# Design review: an antibody Fv against the Nitrosopumilus output domain-containing protein

Target, the Nitrosopumilus output domain-containing protein, numbered from its first residue: MVLFNDNEIRKALVTVSVEQVLHDIGTPTYEKVIHQLYQEYHCYLPDCFEHPEYLNKILKQLFGNSYLTIVDSIKNRLKDFSSQKSINDFLVSVSK

Starting antibody, VH and VL, each numbered sequentially along its own chain: VH: QVQLQESGPGLVAPSQSLSITCTVSGFSVANYSFNWVRQPPGKGLEWLGMIWFDGTTDYNSALKSRLSISKDNSKSQVFLKMNSLHTDDTARYYCARVRDPYFDYWGQGTTLTVSS VL: DIVLTQSPASLSASVGETVTITCRASGNVSIYLAWYQQKQGKSPQLLVYYALLLADGVPSRFSGSGSGTQYSLKINSLQPDDFGSYYCQHASPGSWTFGGGTKLEIK

The two are predicted to dock like this:
Amino acid sequence: MVLFNDNEIRKALVTVSVEQVLHDIGTPTYEKVIHQLYQEYHCYLPDCFEHPEYLNKILKQLFGNSYLTIVDSIKNRLKDFSSQKSINDFLVSVSK
Amino acid sequence: QVQLQESGPGLVAPSQSLSITCTVSGFSVANYSFNWVRQPPGKGLEWLGMIWFDGTTDYNSALKSRLSISKDNSKSQVFLKMNSLHTDDTARYYCARVRDPYFDYWGQGTTLTVSS
Amino acid sequence: DIVLTQSPASLSASVGETVTITCRASGNVSIYLAWYQQKQGKSPQLLVYYALLLADGVPSRFSGSGSGTQYSLKINSLQPDDFGSYYCQHASPGSWTFGGGTKLEIK
């Protein structure tokens, strides 16, 4: 039997935060991101916790320089948890 | 207010084709992806396939040669077609809206019986 | 493809008891696991997504847990409305799969 660990909770938190930002922009935006993750990387949004570079590339491709606004929204939703190393590492990577 | 409603023929002979329609209300079909799932009587759920918002499709590899999923955004409909029916295809057929990795809204299902 | 094995296939329990249903994956599925409840004669309804988060309107007596290949759904303080079948589900590219189900009968 495997108990929850802090990593799985952090992964779910980051994933839901990104999902909410994308849905707040609009449902077509969310669908484009998850579809492009599937097409290019054969993965889904939670995999961006371990591979934030996937999300960074897709956001740049879809939004150009406006991707930073989306990243800032993600940072804001996670601001109370950004002192945790894995969450900060995600935020640094998705911002590059 | 959000509704998915399946309709189909009910009874079909073996070797014939199935056509089921999922009619969607309360949101735009163009903006979402959809799955088809079936459940034989007294048995579990089996994923059949998916249509992405842009119309591309993925199918259960075991059934791929017999399946076709399509949609009509203007009619708010998603379609399932299955050829070369067997009695083993007897099941309740559901359409469901995708919210990765899960299905957040399901139709009521429509029963197909394959019998001579 | 990922194969999901649920256990037990069925169980009976009394109102007020706590039960645990398990879902074992043939490979690591991370948090890509959901749980559905299907009441008799009804369509499935989402209970848990991302392995551990409750869907809207789901009582807190339900909980999901696990990681890697081992996942569980726990139901505290069973209510009469909880009987039915429970399915775990995993999705990956080309592989949307359900467990075989667990039938929960209330004594």

The structures and binding effects described here are all computed predictions; none has been measured in a laboratory.

## The VL loops and the tip of CDR-H1

The first design carries two VL mutations, Y32G in CDR-L1 and L53N in CDR-L2. It is predicted inferior to the starting antibody by the score, so the start remains the running best. VL Y32 packs against the target's Y44 and P46 and hydrogen-bonds to D47, both to its side chain and to its backbone. VL L53 only grazes A12 and V16. With both changed, the model no longer places the binder reliably, so the new contacts cannot be read. Glycine has no side chain to replace the tyrosine's ring or hydroxyl, a likely part of the loss, though the pair is not separated.

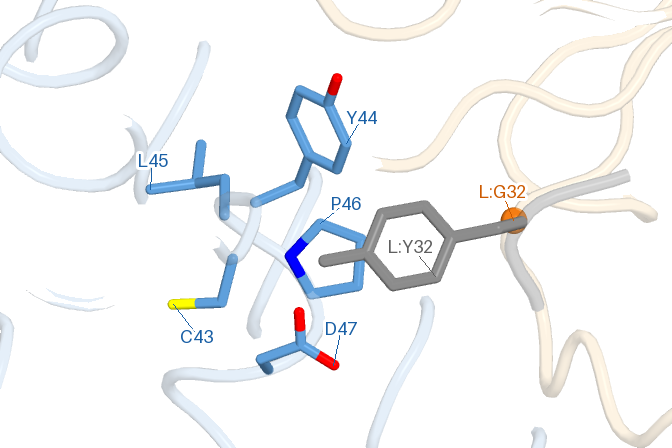
VL Y32G near the target's C43, Y44, L45, P46 and D47, with the old side chain in gray, the new one in orange and the target's residues in blue. Only one of the repeated predictions is pictured each time, with dashes for its possible hydrogen bonds; the discussion ignores those that don't recur across predictions.

Next come VH Y32N in CDR-H1 and VL Y50K in CDR-L2. This design is also predicted inferior by the score, and the running best is unchanged. VH Y32 packs on the target's T27 and hydrogen-bonds to it; N32 holds no lasting contact. VL Y50 packs on T15, V16 and P46, whereas K50 forms a salt bridge with E19. The whole binder also settles into a different pose. The lysine's charge suits the acidic E19, but that pairing evidently does not make up for the other changes, and the two mutations cannot be judged apart.

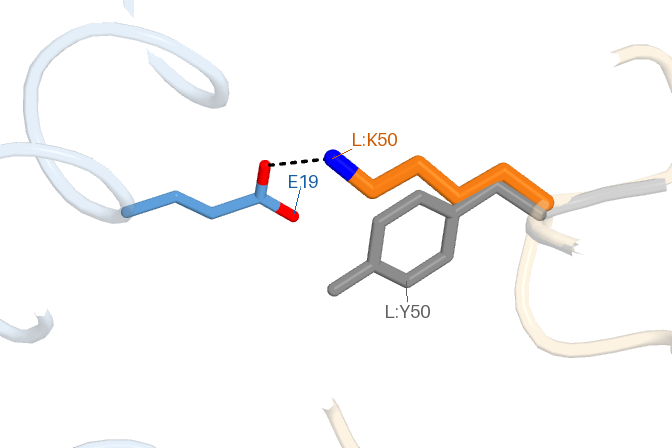
VL Y50K near the target's E19, with the old binder laid onto the new pose.

VL P93T, in CDR-L3, is tested alone. By the score it is predicted inferior, and the running best stands. P93 packs on the target's Y38, H42 and Y44. With T93 the modelled placement becomes unreliable, so no replacement contacts can be named. Threonine is more polar than proline, which may suit these aromatic neighbors less well.

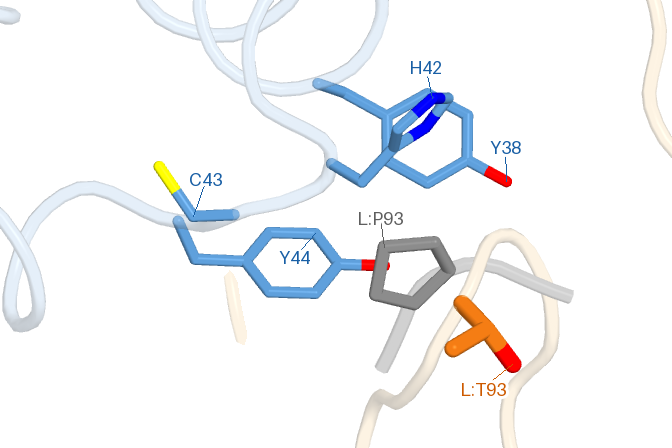
VL P93T near the target's Y38, H42, C43 and Y44.

## CDR-H2, CDR-L2 and their neighbors in CDR-L1 and CDR-H1

VH F53Y in CDR-H2 is paired with VL Y50H in CDR-L2. The design is predicted far superior by the score and becomes the running best, so both mutations are carried forward. VH F53 packs on the target's E31, K32 and H35; Y53 is modelled against H35 alone. VL H50 keeps the old contact with T15, gives up V16 and P46, and gains a hydrogen bond to E19. A polar partner for that acid may help, but K50 also reached E19 in an inferior design, so the bond alone is not a sufficient explanation. Nor does this pair show which mutation matters more.

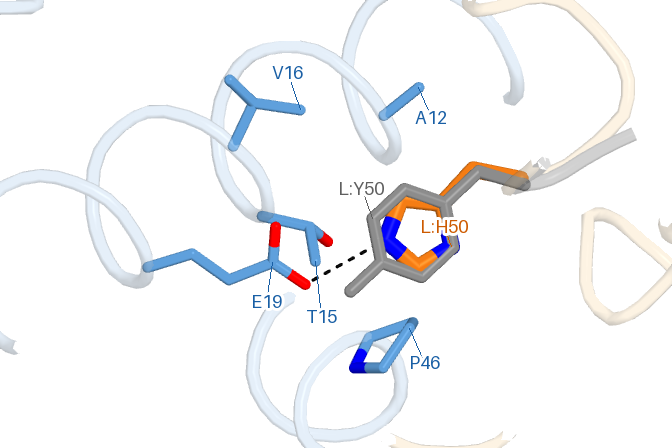
VL Y50H near the target's A12, T15, V16, E19 and P46.

The following design combines VH D54S in CDR-H2 with VL Y32W in CDR-L1. It is predicted far inferior by the score, and neither mutation is kept. In the running best, VH D54 packs on the target's H35 and hydrogen-bonds to it; S54 hardly reaches it. VL W32 still packs on Y44 and P46 but loses K11, the packing on D47 and both hydrogen bonds to D47. Elsewhere, the backbone hydrogen bond from VL G94 to Y38 disappears, and VH D100 now sits near E19, acid beside acid. Tryptophan lacks tyrosine's hydroxyl, which may explain the lost bonds to D47, but the blame cannot be divided between the two mutations.

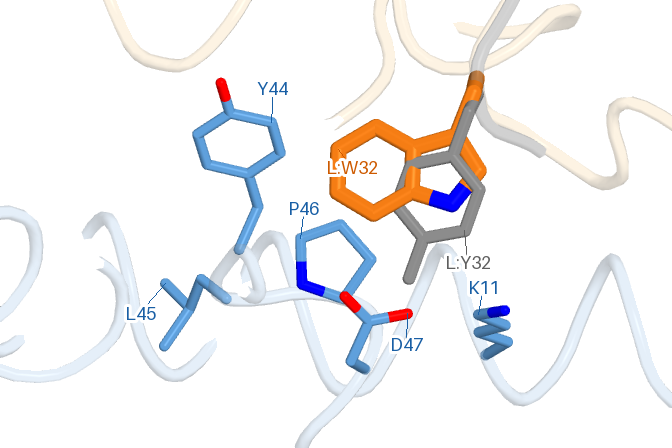
VL Y32W near the target's K11, Y44, L45, P46 and D47.

VH Y32T changes only CDR-H1. The score puts it far below the running best, which is retained. Y32 gives the target's T27 both packing and a hydrogen bond. With T32 the model cannot settle on a dependable pose, so its contacts are unknown. Threonine keeps a hydroxyl but has no aromatic ring, which suggests that the ring matters here; N32, also without one, sat in an inferior design too.

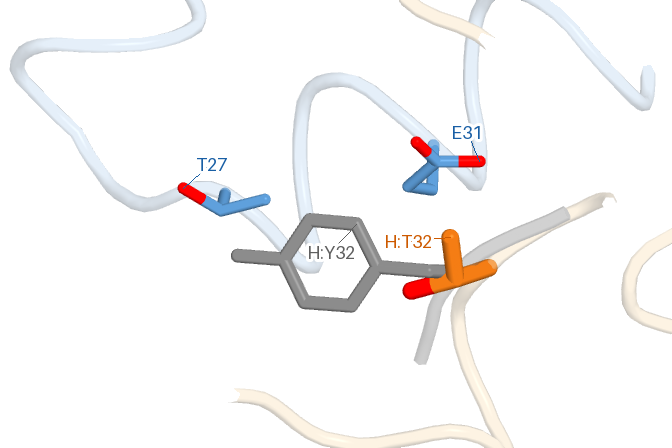
VH Y32T near the target's T27 and E31, with the variant laid onto the earlier design's pose.

## CDR-L1 with CDR-L2 and CDR-L3

Two VL mutations come together here: S30N in CDR-L1 and L52F in CDR-L2. The result is predicted far inferior by the score, and the running best does not move. The local contacts do not foretell this. S30 hydrogen-bonds to the target's K11; N30 keeps that bond, packs on K11 and adds hydrogen bonds to D47 and E50. L52 packs on I9 and A12, while F52 packs on E8 and I9. Farther away, VH D100 comes close to the like-charged E19 and trades packing on Y44 for Y30, while VL S92 loses its backbone hydrogen bond to Y44. The acid near an acid may cost something, but the cause remains open.

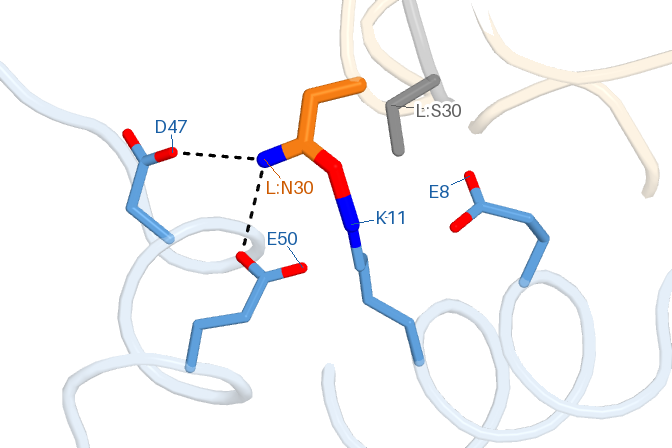
VL S30N near the target's E8, K11, D47 and E50.

VL S30G is then joined by VL G94E in CDR-L3. This design, too, is predicted far inferior by the score, and the running best is kept. G30 loses the hydrogen bond to the target's K11 and only brushes E8. E94 holds no stable contact, where G94 made a backbone hydrogen bond to Y38. VL H50 picks up packing on P46. Glycine has no side chain with which to hold K11, a plausible contribution, but G94E may matter as much or more.

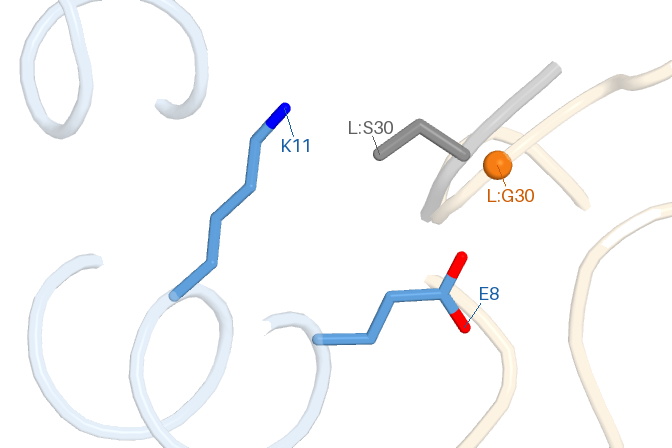
VL S30G near the target's E8 and K11.

## CDR-H3

VH D100N is a single mutation in CDR-H3. Its predicted score is level with the running best, and it is not adopted. Both residues make a backbone hydrogen bond to the target's Y30 and pack on I34. N100 gives up packing on Y44, and VL S92 loses its backbone hydrogen bond to Y44. The bond to Y30 comes from the binder's backbone, which may be why removing the side chain's charge changes so little.

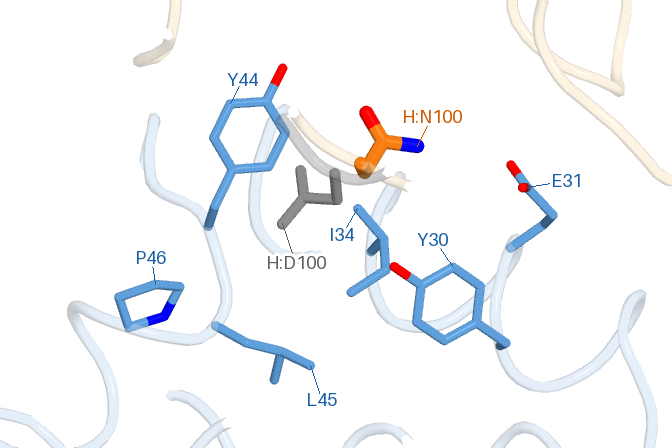
VH D100N near the target's Y30, E31, I34, Y44, L45 and P46.

## CDR-L2

The next design holds VL H50Y and VL L52F. It is inferior to the running best by the predicted score, so H50 and L52 stay. Y50 keeps the packing on the target's T15 and the hydrogen bond to E19, and adds packing on V16, E19 and P46. F52 touches I9 and A12, just as L52 does. Judged by contacts alone, this design should lose nothing, so the listed contacts do not explain its rank.

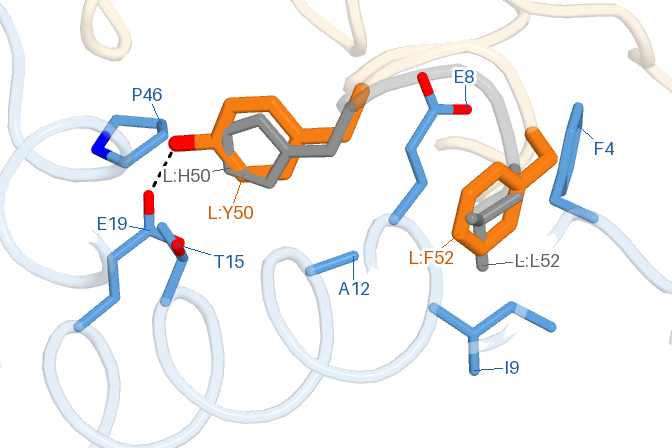
VL H50Y and L52F near the target's F4, E8, I9, A12, T15, E19 and P46.

VL L53P is examined by itself. Its score is predicted to be about equal to that of the running best, which is left as it is. L53 packs on the target's A12 and V16; P53 keeps only V16. VL L52 also loses A12, while H50 gains P46. Both side chains at position 53 are nonpolar, which may be enough for this edge of the site.

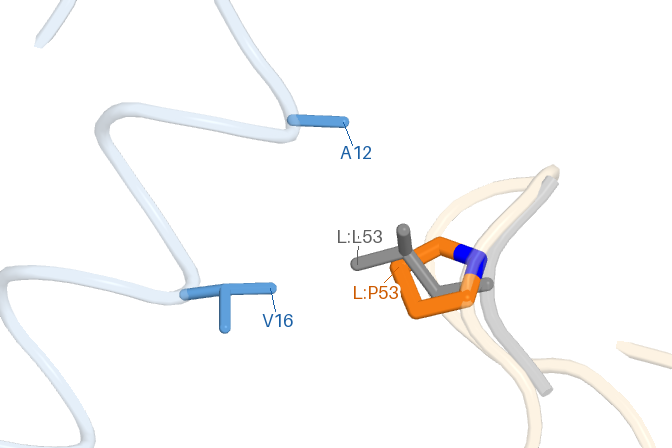
VL L53P near the target's A12 and V16.

## The framework beside CDR-L2, and the base of CDR-H3

VH V98N in CDR-H3 is combined with VL Y49R in the framework. The design is predicted superior by the score, and both mutations enter the running best. VH position 98 hardly meets the target either way, grazing E31 as valine and I34 as asparagine. VL Y49 only skims V16 and E19, whereas R49 forms a salt bridge with E19. There are trades elsewhere: VL W96 gains Y38, VL H50 exchanges T15 for P46, VL I31 loses A12, and VH D100 loses its backbone hydrogen bond to Y30. The positive arginine facing an acid is the likelier source of the gain, but V98N is never tested apart from it.

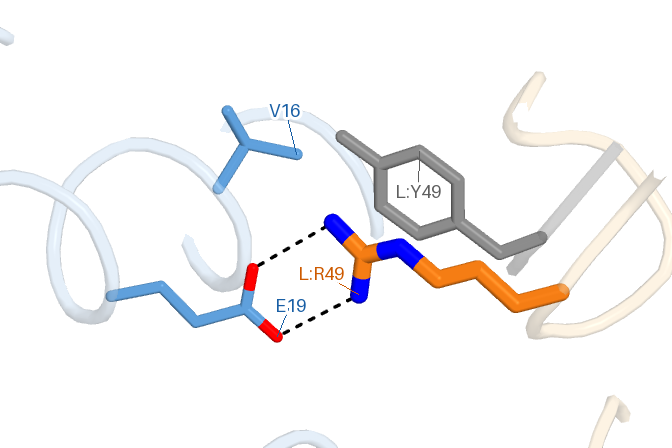
VL Y49R near the target's V16 and E19.

## CDR-H1, CDR-H2 and the tip of CDR-H3

VH N31F in CDR-H1 is tried with VH D54R in CDR-H2. By the score this pair is predicted far inferior, and the running best holds. F31 packs on the target's P28, as N31 does. R54 packs on H35, which D54 only grazes in the current model. VH D58 gains a hydrogen bond to Y38, while VL W96 loses its packing there. These contacts do not account for so large a drop. Loss of the acid near H35 is one possibility, since S54 also appeared in an inferior design.

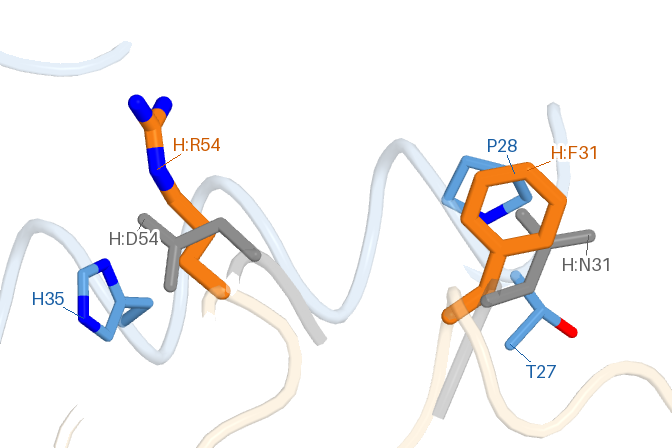
VH N31F and D54R near the target's T27, P28 and H35.

VH P101I stands alone in CDR-H3. It is predicted superior by the score, and I101 joins the running best. Proline and isoleucine both pack on the target's Y44. Around them, VH N31 gains T27, VH W52 gains Y44, and VH D54 regains its hydrogen bond to H35. In exchange, VH R99 loses a salt bridge with E19, VH D100 loses I34 and VL H50 loses P46. Isoleucine's larger nonpolar side chain may suit the ring of Y44 better. Because this is a single mutation, the predicted gain belongs to it.

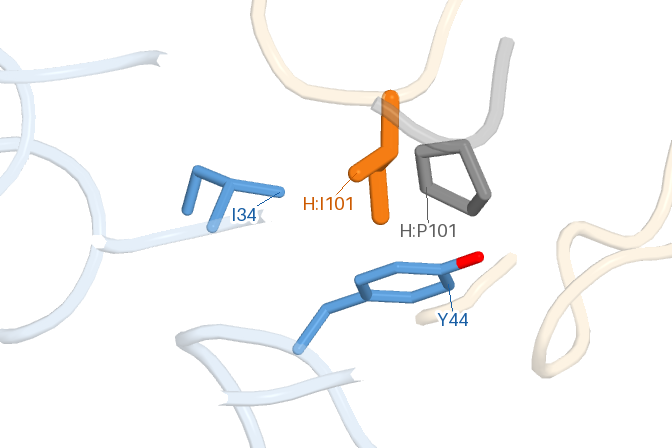
VH P101I near the target's I34 and Y44.

## CDR-H1 and CDR-L2 revisited

VH N31D is paired with VL H50Y. The predicted score is about the same as the running best's, and neither is taken up. D31 keeps the target's P28 but loses T27. Y50 packs on T15 and P46 and gives up both the packing on E19 and the hydrogen bond to it. VH D100 moves out of its like-charge position near E19, gains packing on I34 and L45, and hydrogen-bonds to the backbone of L45. VH W52 loses Y44, and R99 loses H23. Gains and losses may simply offset each other.

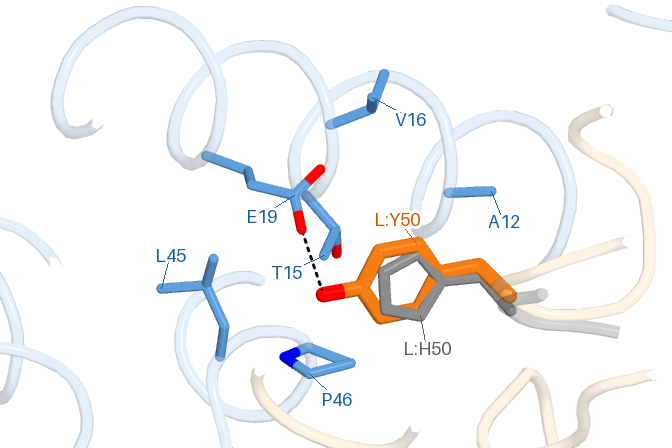
VL H50Y near the target's A12, T15, V16, E19, L45 and P46.

VL H50Y alone gives the same verdict: level with the running best by the predicted score, and not adopted. Again Y50 exchanges its contacts with the target's E19 for packing on P46 and keeps T15. VH D100 leaves E19 and packs on I34, D54 packs on H35, and R99 shifts from H23 to Y30, while W52 loses Y44. Tyrosine's added aromatic packing may balance the lost polar contact.

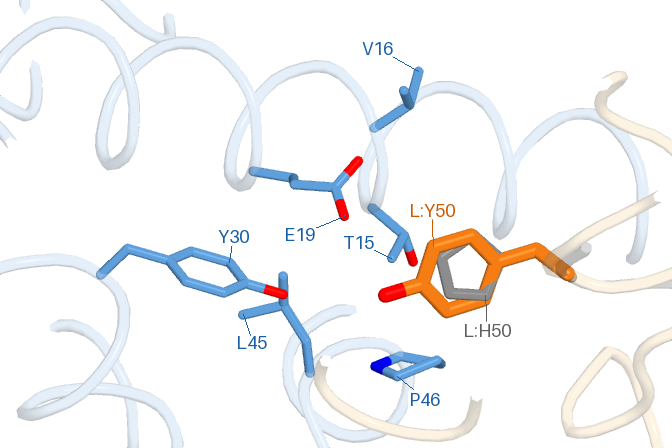
VL H50Y near the target's T15, V16, E19, Y30, L45 and P46.

VL H50Y and L52F return together, now alongside R49 and I101. This design is predicted to score about the same as the running best, which is retained. Y50 packs on the target's T15, E19 and P46 without the hydrogen bond to E19. F52 packs on E8 and I9 rather than I9 and A12. VH D100 moves from E19 to L45, R99 gains Y30, and W52 loses Y44. The same pair was inferior earlier, so its effect seems to depend on the surrounding residues; the contacts do not show why.

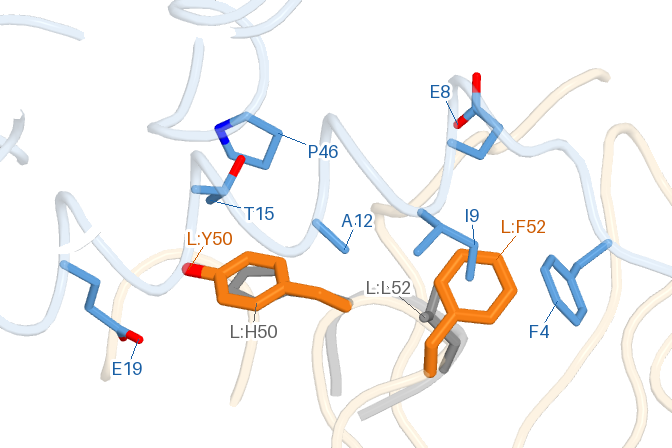
VL H50Y and L52F near the target's F4, E8, I9, A12, T15, E19 and P46.

The overall best is therefore the design with VH F53Y, V98N and P101I and VL Y49R and Y50H, predicted far superior to the start by the score: VH: QVQLQESGPGLVAPSQSLSITCTVSGFSVANYSFNWVRQPPGKGLEWLGMIWYDGTTDYNSALKSRLSISKDNSKSQVFLKMNSLHTDDTARYYCARNRDIYFDYWGQGTTLTVSS VL: DIVLTQSPASLSASVGETVTITCRASGNVSIYLAWYQQKQGKSPQLLVRHALLLADGVPSRFSGSGSGTQYSLKINSLQPDDFGSYYCQHASPGSWTFGGGTKLEIK

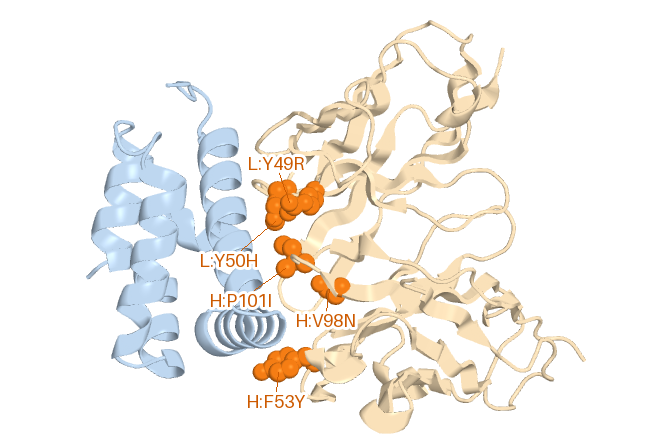
The whole final complex, with the target in pale blue, the binder in pale orange and the side chains that differ from the start as orange spheres.

## What this target wants from a binder

The predictions favor an aromatic residue at VH 32, against the target's T27: threonine alone is far inferior there. They also favor tyrosine at VL 32, where it can both pack on Y44 and P46 and hydrogen-bond to D47. Glycine and tryptophan each appear in inferior designs, though always with a second mutation.

Around Y44, nonpolar side chains fare well. Proline at VL 93 is preferred to threonine, and isoleucine at VH 101 to proline, both in single-mutation tests.

For the acidic E19, a positive charge at VL 49 looks promising, with the reservation that R49 arrived together with V98N. A salt bridge to E19 is no guarantee, as K50 shows. VL 50 accepts histidine or tyrosine about equally in the latest setting.

Near H35, the predictions lean toward keeping the acid at VH 54; serine and arginine both sit in far inferior pairs. Serine at VL 30, bonded to K11, and glycine at VL 94 are also safer left alone, though their replacements were never tested singly.

Some positions look forgiving: VH 100 takes aspartate or asparagine, and VL 53 leucine or proline. At VL 52, leucine is the cautious choice, because phenylalanine's results vary with its surroundings.

Above all, a longer list of contacts does not reliably mean a better predicted score. Whether any of these designs truly binds is still unknown.